The target is a cyclin-like domain-containing protein from Percomorphaceae, possibly a single domain of it: MAVHRGPSTKWLFTREQLENTPSRRCGIEADKELAYRQQAANLIQEIGQRLNVSQLIINTAIVYMHRFYMIHSFTKFNRNIISQTTLFLAAKVEEQPRKLEHVIKIAHAWINPQDPPLDTKSNVSKLSEVLRSLGLCQYIIF

The starting binder is a nanobody, numbered sequentially rather than by an antibody scheme: QVQLQESGGGLVQAGGSLRLSCAASGSSISNQLAGWYRQAPGKQREFVAISDHFTKTYAGSVKGRFTISRDNAKNTVYLQMNSLEPEDTAVYYCNVDLGNKQYWGQGTQVTVSA

A model of the two together, with the target as the first chain:
């Protein structure tokens, strides 16, 4: 292979950037932001496994989630929605796409295991949130 | 709608232990982010511990002394507090975060005497 990259060095952030994220400026403590990031990563892992996507796709979605929350606040963008959005996007980028409705239904079933299966008519606002989030997420890939 | 009831607070001497409980009703918390915050008089409410199905995260000031745990069958979150210090004196609040909505208990007082 002509290129060997150190993937952990591609997105370096200064300590000042990590201590002054949009979430921090919105009043979320550092330890709580870390907890949110860990939970979002866990959601992506669980939903991705149930979608039968590769671990590469799961890891890619997790990276997208971390990038998203370096420029957006957890107070403004629901981590459950962004986790679904980044997973859908990563699957598309890695050329193993999944239908958006399938991602949403799988996520709903895992997050709300005692609730009835997702009915798209009664959950139009959730679909709308994911679609809006897709527009925002496309900028963080590049 | 989730309702949260804390219990287990009280007065304890420095070096002692307490176990807080937060019983949730109205919805399952098994796959939800749930945890504990505290507020000492004259201070801002601060993060203490939070967990979900797989992970646990602690504030630096309590790491190694406090342990968060869950009993999903009882829909309950616990905070085991060991090696208590007077600086741990506060009202402790349970929090459940469903992503689109947060729920708070009314709090339980923990007082650590020297």
């Amino acid at each position: 292979m002509a290129v060997h990259r150190g993937p952990s060095t591609k997105w370096l952030f200064t300590r000042e950037q990590l201590e002054n994220t949009p979430s921090r400026r919105c009043g979320i403590e550092a330890d709580k932001e870390l907890a949110y990031r860990q939970q979002a990563a866990n959601l992506i892992q669980e939903i991705g496994q149930r979608l039968n996507v590769s671990q590469l796709i799961i890891n890619t979605a997790i990276v997208y989630m971390h990038r998203f929350y370096m420029i957006h606040s957890f107070t403004k963008f629901n981590r459950n929605i962004i986790s679904q959005t980044t997973l859908f996007l990563a699957a598309k980028v890695e050329e193993q796409p999944r239908k958006l409705e399938h991602v949403i239904k799988i996520a709903h079933a895992w997050i709300n295991p005692q609730d009835p299966p997702l009915d798209t008519k009664s959950n139009v606002s959730k679909l709308s949130e994911v679609l809006r989030s897709l527009g925002l997420c496309q900028y963080i890939i590049f | 709608q989730v309702q949260l009831q804390e219990s287990g607070g009280g007065l304890v001497q420095a070096g002692g232990s307490l176990r807080l409980s937060c019983a949730a009703s109205g919805s399952s918390i098994s796959n939800q982010l749930a945890g504990w915050y505290r507020q000492a008089p004259g201070k801002q409410r601060e993060f203490v511990a939070i967990s979900d199905h797989f992970t646990k995260t602690y504030a630096g000031s309590v790491k190694g002394r406090f342990t968060i745990s869950r009993d999903n069958a009882k829909n309950t979150v616990y905070l085991q507090m060991n090696s208590l210090e007077p600086e741990d004196t506060a009202v402790y609040y349970c929090n459940v975060d469903l992503g689109n909505k947060q729920y708070w208990g009314q709090g339980t007082q923990v007082t650590v005497s020297a």

The site is mostly helical. The target presents one stretch from Asp31 to Arg50, with Arg79, Trp110 and Ile111 also in helices, and loops add Glu29, Asn78 and Asn112 to Asp115. The nanobody's CDR1 meets target Trp110, Ile111, Tyr36 and Gln39. CDR2 lies along the helix bearing Asn42, CDR3 reaches Tyr36 and Arg79, and the framework covers Glu29, Asp31 and Lys32.

All structures and binding effects here are predicted by a model, and none is an experimental result. Changes are always in the nanobody, and each mutant is compared with the parent, the best design up to that point.

The first mutant combines p.Leu33Ser in CDR1 with p.Phe54Lys and p.Thr55His in CDR2, and predicted binding is reduced. In the parent, Leu33 rests on target Tyr36 and Gln39, Phe54 lies against Asn42, Glu46 and Trp110, and Thr55 only grazes Gln38 and Asn42. The mutant cannot be placed reliably, so its contacts are unknown and no single change can be blamed.

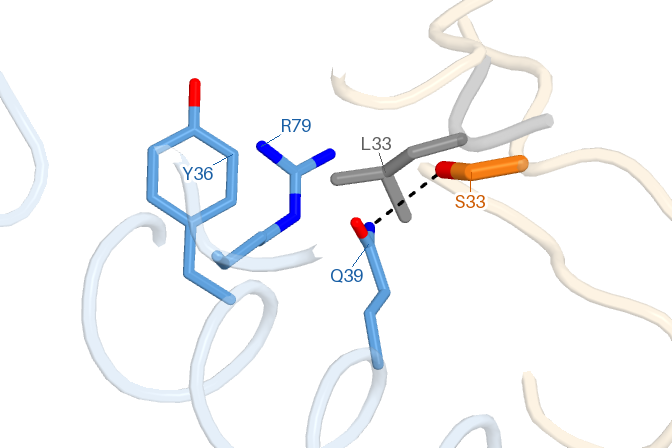
The p.Leu33Ser change beside target Tyr36, Gln39 and Arg79, with the old side chain in gray, the new one in orange and target residues in blue. Only one of the repeated predictions is pictured each time, with dashes for its possible hydrogen bonds; the description keeps to bonds found in a majority of the models.

With p.Asn31Phe, p.Ile50Lys and p.Asp97Glu, the nanobody is expected to be a much weaker binder. The parent's Asn31 packs on target Trp110 and hydrogen-bonds to its backbone, Ile50 sits lightly by Ala35, and Asp97 engages Tyr36 and forms a salt bridge with Arg79. No dependable pose emerges. Phenylalanine has no side-chain hydrogen-bond donor, and lysine brings a charge next to a methyl group, so either might be costly.

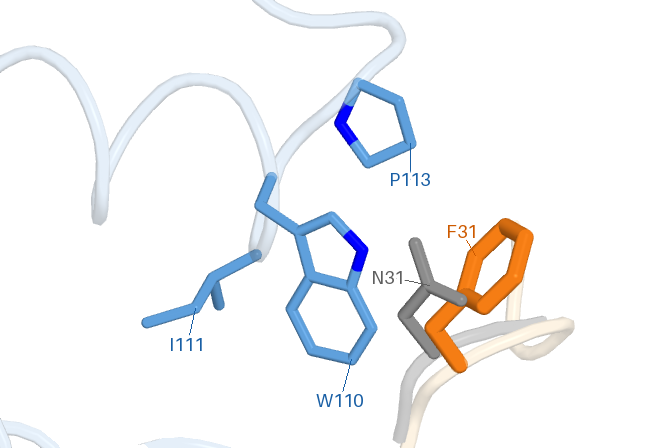
The p.Asn31Phe change, laid onto the parent's pose, with target Trp110, Ile111 and Pro113.

A CDR3 mutant carrying p.Gly99Ser, p.Asn100Ser and p.Gln102Phe is far inferior by the score. The parent's Gly99 and Asn100 only brush the target around Asn78, while Gln102 hydrogen-bonds to Tyr36. Phenylalanine cannot make that bond, and replacing glycine may restrict the loop, but the mutant's placement is too uncertain to check either idea.

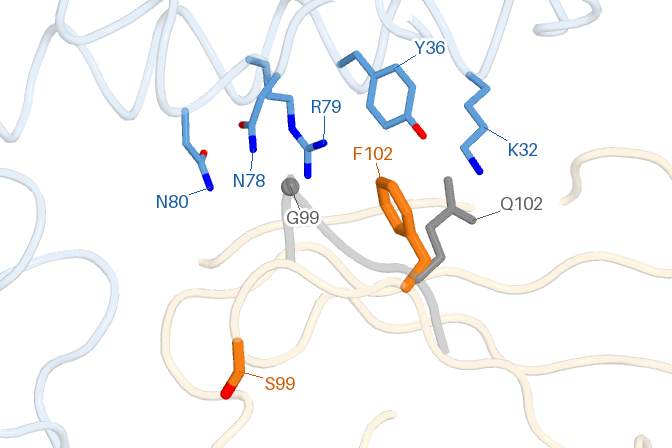
The p.Gln102Phe and p.Gly99Ser changes on the parent's pose, near target Tyr36, Asn78 and Arg79.

Pairing p.Leu33Pro with p.Leu98Arg gives a much poorer predicted binder. In the parent, Leu98 in CDR3 uses its backbone to bond with target Asn80, which need not depend on the side chain. Proline at 33 removes a backbone NH and could distort CDR1 over target Tyr36 and Gln39, though the model offers no settled structure to confirm this.

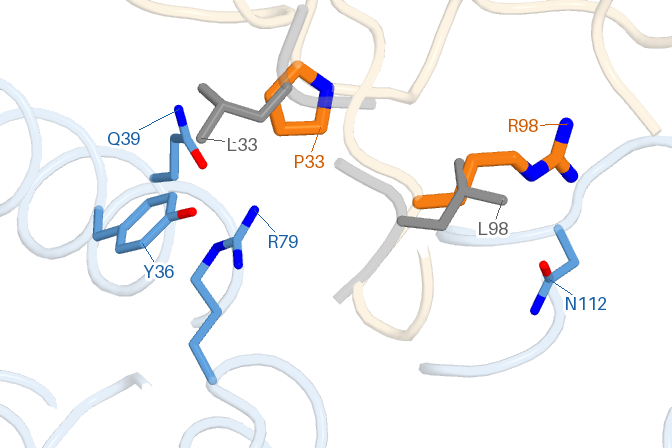
The p.Leu33Pro and p.Leu98Arg changes with target Tyr36, Gln39, Arg79 and Asn112.

The modelled interface deteriorates with p.Asp52Glu, p.Thr55Ala and p.Gly99Ala. Of the residues replaced, only Asp52 in CDR2 makes substantial contact, packing on target Gln39 and hydrogen-bonding to Asn42. Glutamate keeps the charge but may carry it too far out. That is conjecture, since the pose is unreliable and the alanines could also matter.

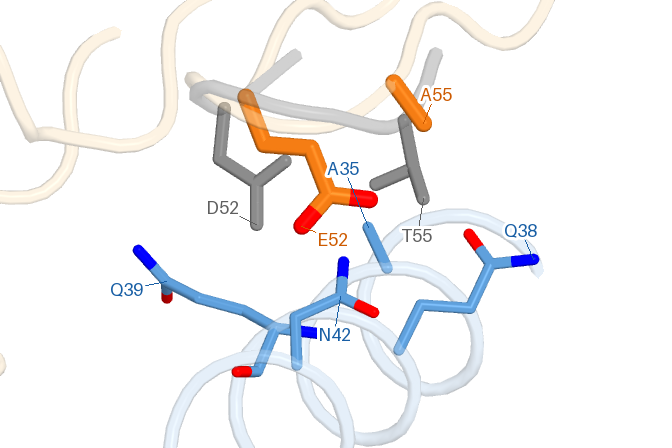
The p.Asp52Glu and p.Thr55Ala changes near target Gln38, Gln39 and Asn42.

On its own, p.Gln32Tyr in CDR1 reduces predicted binding. The parent's Gln32 hydrogen-bonds to the backbone of target Ile111. The mutant has no trustworthy pose, but a rigid phenol is probably a poor substitute for a flexible amide that can turn toward the main chain.

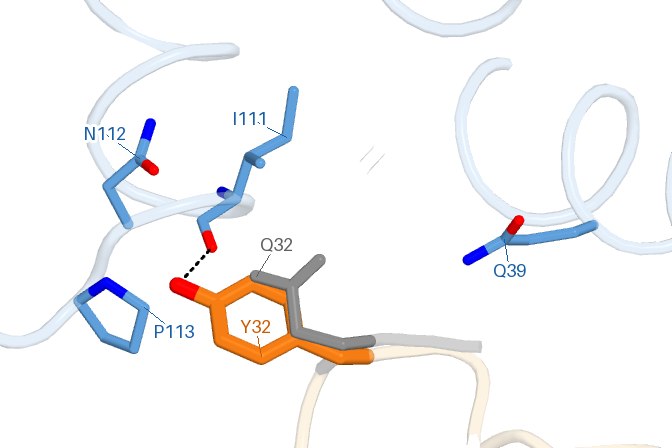
The p.Gln32Tyr change beside target Ile111, Asn112 and Pro113.

The combination of p.Leu33Val, p.Thr55Asp and p.Gly99Gln is expected to be a far weaker binder. Valine stays hydrophobic but branches close to the backbone, so it would meet target Tyr36 and Gln39 differently from leucine. The other changes put a charge and a longer side chain where the parent hardly touches the target. With the binding mode unresolved, these effects cannot be separated.

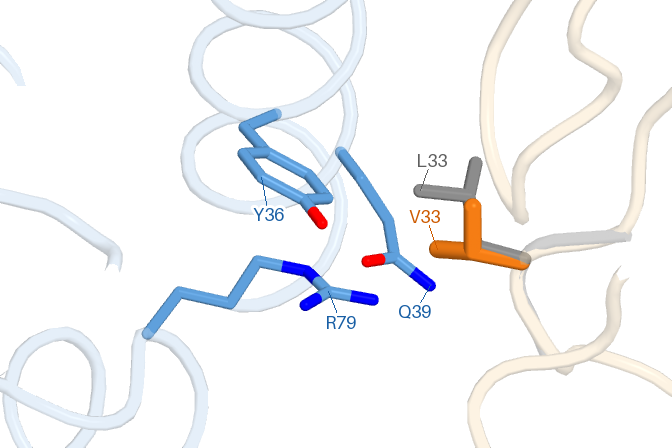
The p.Leu33Val change, superposed on the parent's pose, with target Tyr36, Gln39 and Arg79.

Next come p.Asn31Gln, p.Leu33Gly and p.Tyr58Phe, which together are inferior by the score. Glutamine retains the amide that binder Asn31 offers target Trp110, and Tyr58 in CDR2 has only a glancing contact with target Asp31. Glycine is the most drastic change, leaving no side chain to face Tyr36 and Gln39, but there is no firm pose to implicate it.

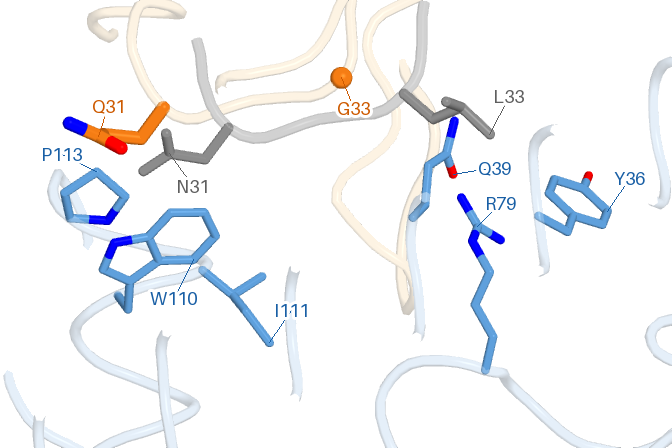
The p.Asn31Gln and p.Leu33Gly changes with target Tyr36, Gln39 and Trp110.

Predicted binding is sharply reduced by p.Leu33Asp, p.Tyr58Asp and p.Asp97Thr. Threonine cannot keep the salt bridge from binder Asp97 to target Arg79, and an aspartate at 58 could be repelled by target Asp31. Both are plausible costs, although the model again fails to place the nanobody with any certainty.

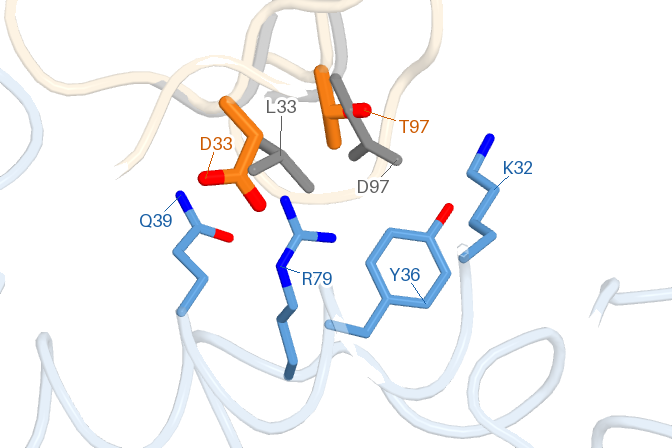
The p.Leu33Asp and p.Asp97Thr changes, laid onto the parent's pose, near target Tyr36, Gln39 and Arg79.

The mutant with p.Leu33Val, p.Asp52Gly and p.Gly99Arg is a poorer predicted binder. Glycine gives up the side chain that binder Asp52 sets against target Gln39 and Asn42, and arginine at 99 adds positive charge near target Arg79. Its pose is doubtful, so neither explanation is established.

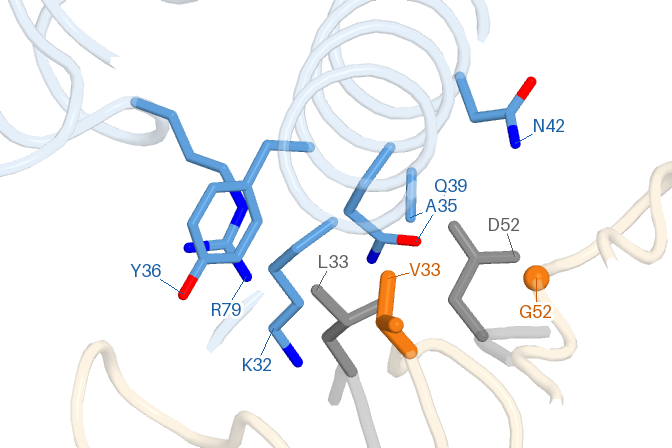
The p.Leu33Val and p.Asp52Gly changes beside target Tyr36, Gln39 and Asn42.

With p.Leu33Lys alone, the modelled interface deteriorates badly. Here the effect belongs to one change, even though no credible complex is obtained. The parent's leucine lies on target Tyr36 and Gln39, with Lys32 and Arg79 nearby, and I infer that a long, positively charged side chain fits neither the space nor its electrostatics.

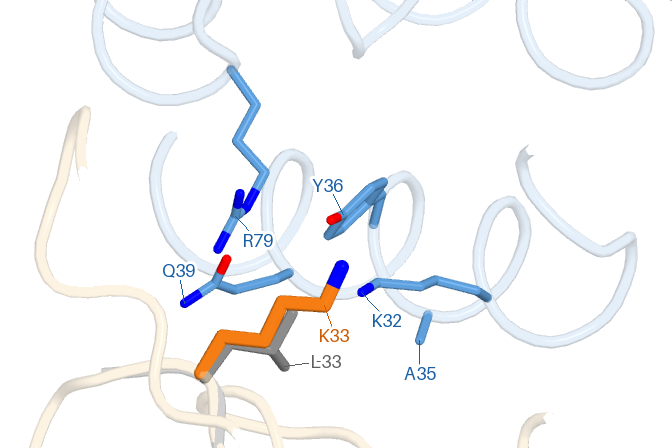
The p.Leu33Lys change on the parent's pose, among target Lys32, Tyr36, Gln39 and Arg79.

Within CDR2, p.Asp52Leu plus p.Thr57Gln is much inferior by the score. Leucine cannot reproduce the hydrogen bond from binder Asp52 to target Asn42. The compact Thr57 fits against target Leu34 and Ala35 and bonds to Gln38, where glutamine may be too long. The mutant's own contacts cannot be read with confidence.

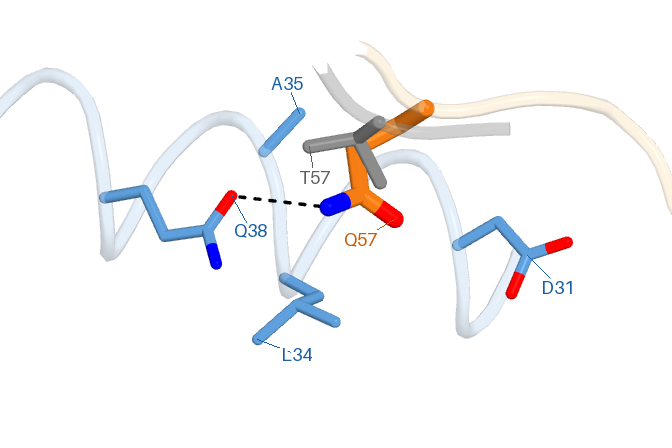
The p.Thr57Gln change with target Leu34, Ala35 and Gln38.

The single change p.Asn31Arg improves predicted binding. Arginine keeps the hydrogen bond to the backbone of target Trp110 and the packing on that residue, and extends the packing to Ile111 and Pro113. It probably succeeds by combining a donor with a long aliphatic stem, which neither phenylalanine nor glutamine offers. The gain comes despite lost hydrogen bonds from binder Asp52 to target Asn42 and from binder Thr57 to target Gln38. This mutant becomes the parent.

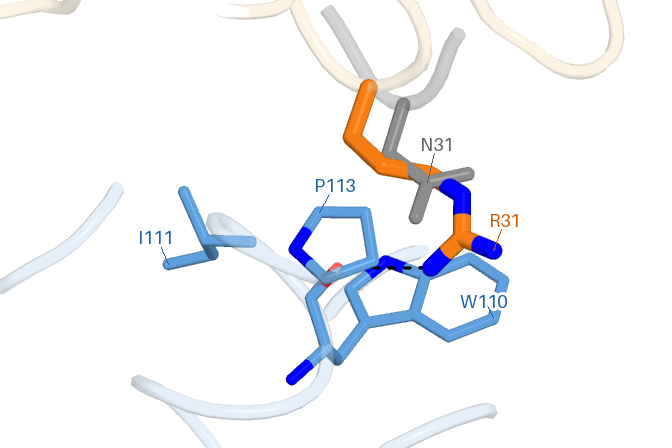
The p.Asn31Arg change against target Trp110, Ile111 and Pro113.

Adding p.Leu33Ser, p.Phe54Leu and p.Thr55Ser gives what is expected to be a stronger binder. Ser33 trades leucine's packing for a hydrogen bond to target Gln39. Leu54 keeps only the Asn42 part of phenylalanine's footprint, and Ser55 now hydrogen-bonds to that same asparagine. Small hydroxyls seem to suit this amide-rich face of the helix.

Elsewhere, binder Phe47 gains packing on target Lys32, and binder Ile50 on Tyr36. Against that, binder Glu46 approaches the like-charged target Glu29, and some contacts go, including binder Arg31 with target Ile111 and the backbone bond from binder Asp97 to target Arg79. Ser33 was also in the first mutant, with different partners, so its value may depend on context. The credit belongs to the set, and all three changes carry forward.

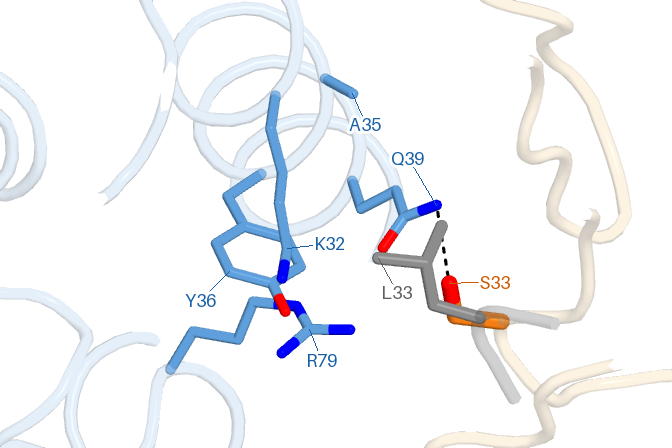
The p.Leu33Ser change with target Tyr36, Gln39 and Arg79.

From this parent, p.Ser28Leu, p.Ser33Asn and p.Ser55Gly yield a far poorer predicted binder. Ser28 in CDR1 only skims target Gln114, but the other changes remove the hydroxyls that bond to Gln39 and Asn42. Asparagine could bond too, though with a different reach. Losing those hydroxyls is a reasonable explanation, unconfirmed because the pose is no longer secure.

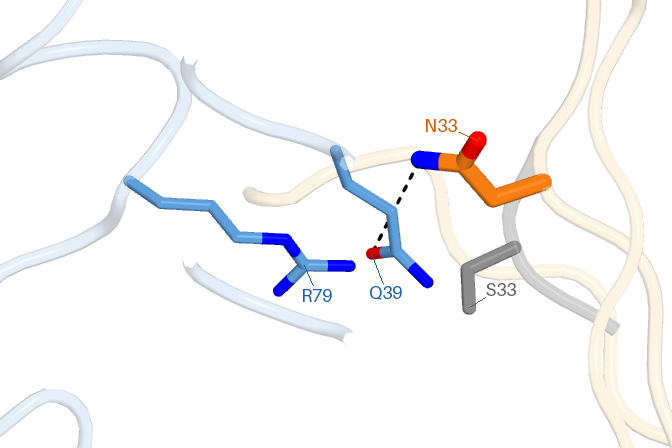
The p.Ser33Asn change near target Gln39 and Arg79.

For p.Ile50Leu, p.Asp52Lys and p.Tyr58Pro, all in CDR2, predicted binding is greatly reduced. Leu50 packs on target Ala35 and Tyr36 as isoleucine does, while Pro58 makes no steady contact. Lys52 still lies on target Gln39, but it swaps the bond to Asn42, present again in this parent, for one to Asn80, and comes close to the positive Arg79.

Binder His53 also loses target Glu46, and Leu54 loses Asn42. New CDR1 contacts with target Ile111, Asn112 and Arg79 evidently do not compensate. The charge reversal may be unseating CDR2, although the proline could contribute.

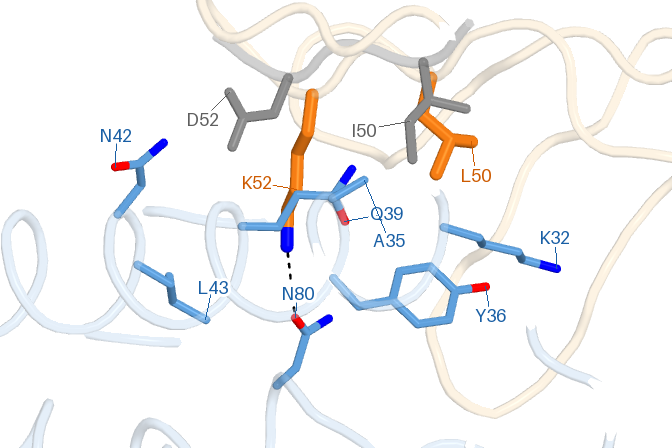
The p.Ile50Leu and p.Asp52Lys changes with target Ala35, Tyr36, Gln39, Asn42 and Asn80.

With p.Asp97Glu and p.Leu98Arg in CDR3, the modelled interface improves. In this parent, Asp97 retains only its salt bridge to target Arg79. The longer glutamate keeps that bridge and recovers both packing and a hydrogen bond with Tyr36. Leu98 is scarcely in contact with target Asn80, whereas Arg98 hydrogen-bonds to Asn112 and pairs with Asp115. Each change appeared earlier in a much poorer predicted binder, so the accompanying changes or the different parent presumably account for those results. Both are kept, and their separate contributions are unknown.

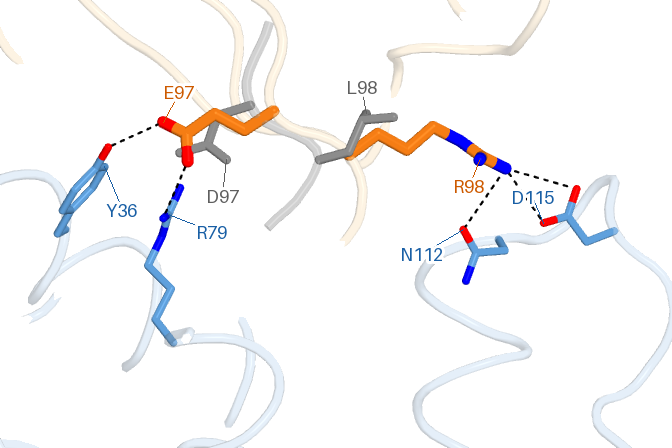
The p.Asp97Glu and p.Leu98Arg changes with target Tyr36, Arg79, Asn112 and Asp115.

That mutant is the best overall, with a confidently modelled interface, and is far superior to the start by the score. It carries p.Asn31Arg, p.Leu33Ser, p.Phe54Leu, p.Thr55Ser, p.Asp97Glu and p.Leu98Arg.

Its sequence is: QVQLQESGGGLVQAGGSLRLSCAASGSSISRQSAGWYRQAPGKQREFVAISDHLSKTYAGSVKGRFTISRDNAKNTVYLQMNSLEPEDTAVYYCNVERGNKQYWGQGTQVTVSA

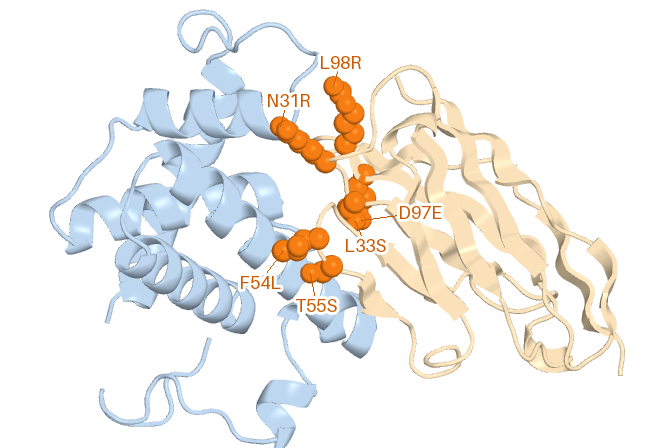
The whole final complex, with the target in pale blue, the binder in pale orange and side chains that differ from the start as orange spheres.

For this target, the predictions favor a largely polar interface with side chains of the right reach. In CDR1, they favor arginine at 31 to cover target Trp110 and Pro113 and bond to the Trp110 backbone, even with target Arg50 nearby, and glutamine at 32 for the Ile111 backbone. Along the helix, the preferred set has Ser33 bonding to target Gln39, Asp52 and Ser55 bonding to Asn42, Leu54 packing on Asn42, and His53 meeting Glu46 and Trp110. Binder Ile50 and Thr57 cover target Ala35, while framework Tyr37 and Phe47 hold Lys32. In CDR3, the favored pair is an acid at 97 long enough to reach target Tyr36 and Arg79, and arginine at 98 for Asn112 and Asp115.

The clearest things to avoid are lysine at binder position 33 and tyrosine at 32, since each lowers predicted binding by itself. Replacing binder Asp52 or Gly99 is disfavored in every combination tried, though neither is tested alone. The same caution applies to any change judged only in company, because serine at 33, glutamate at 97 and arginine at 98 all occur in both poorer and better predicted binders.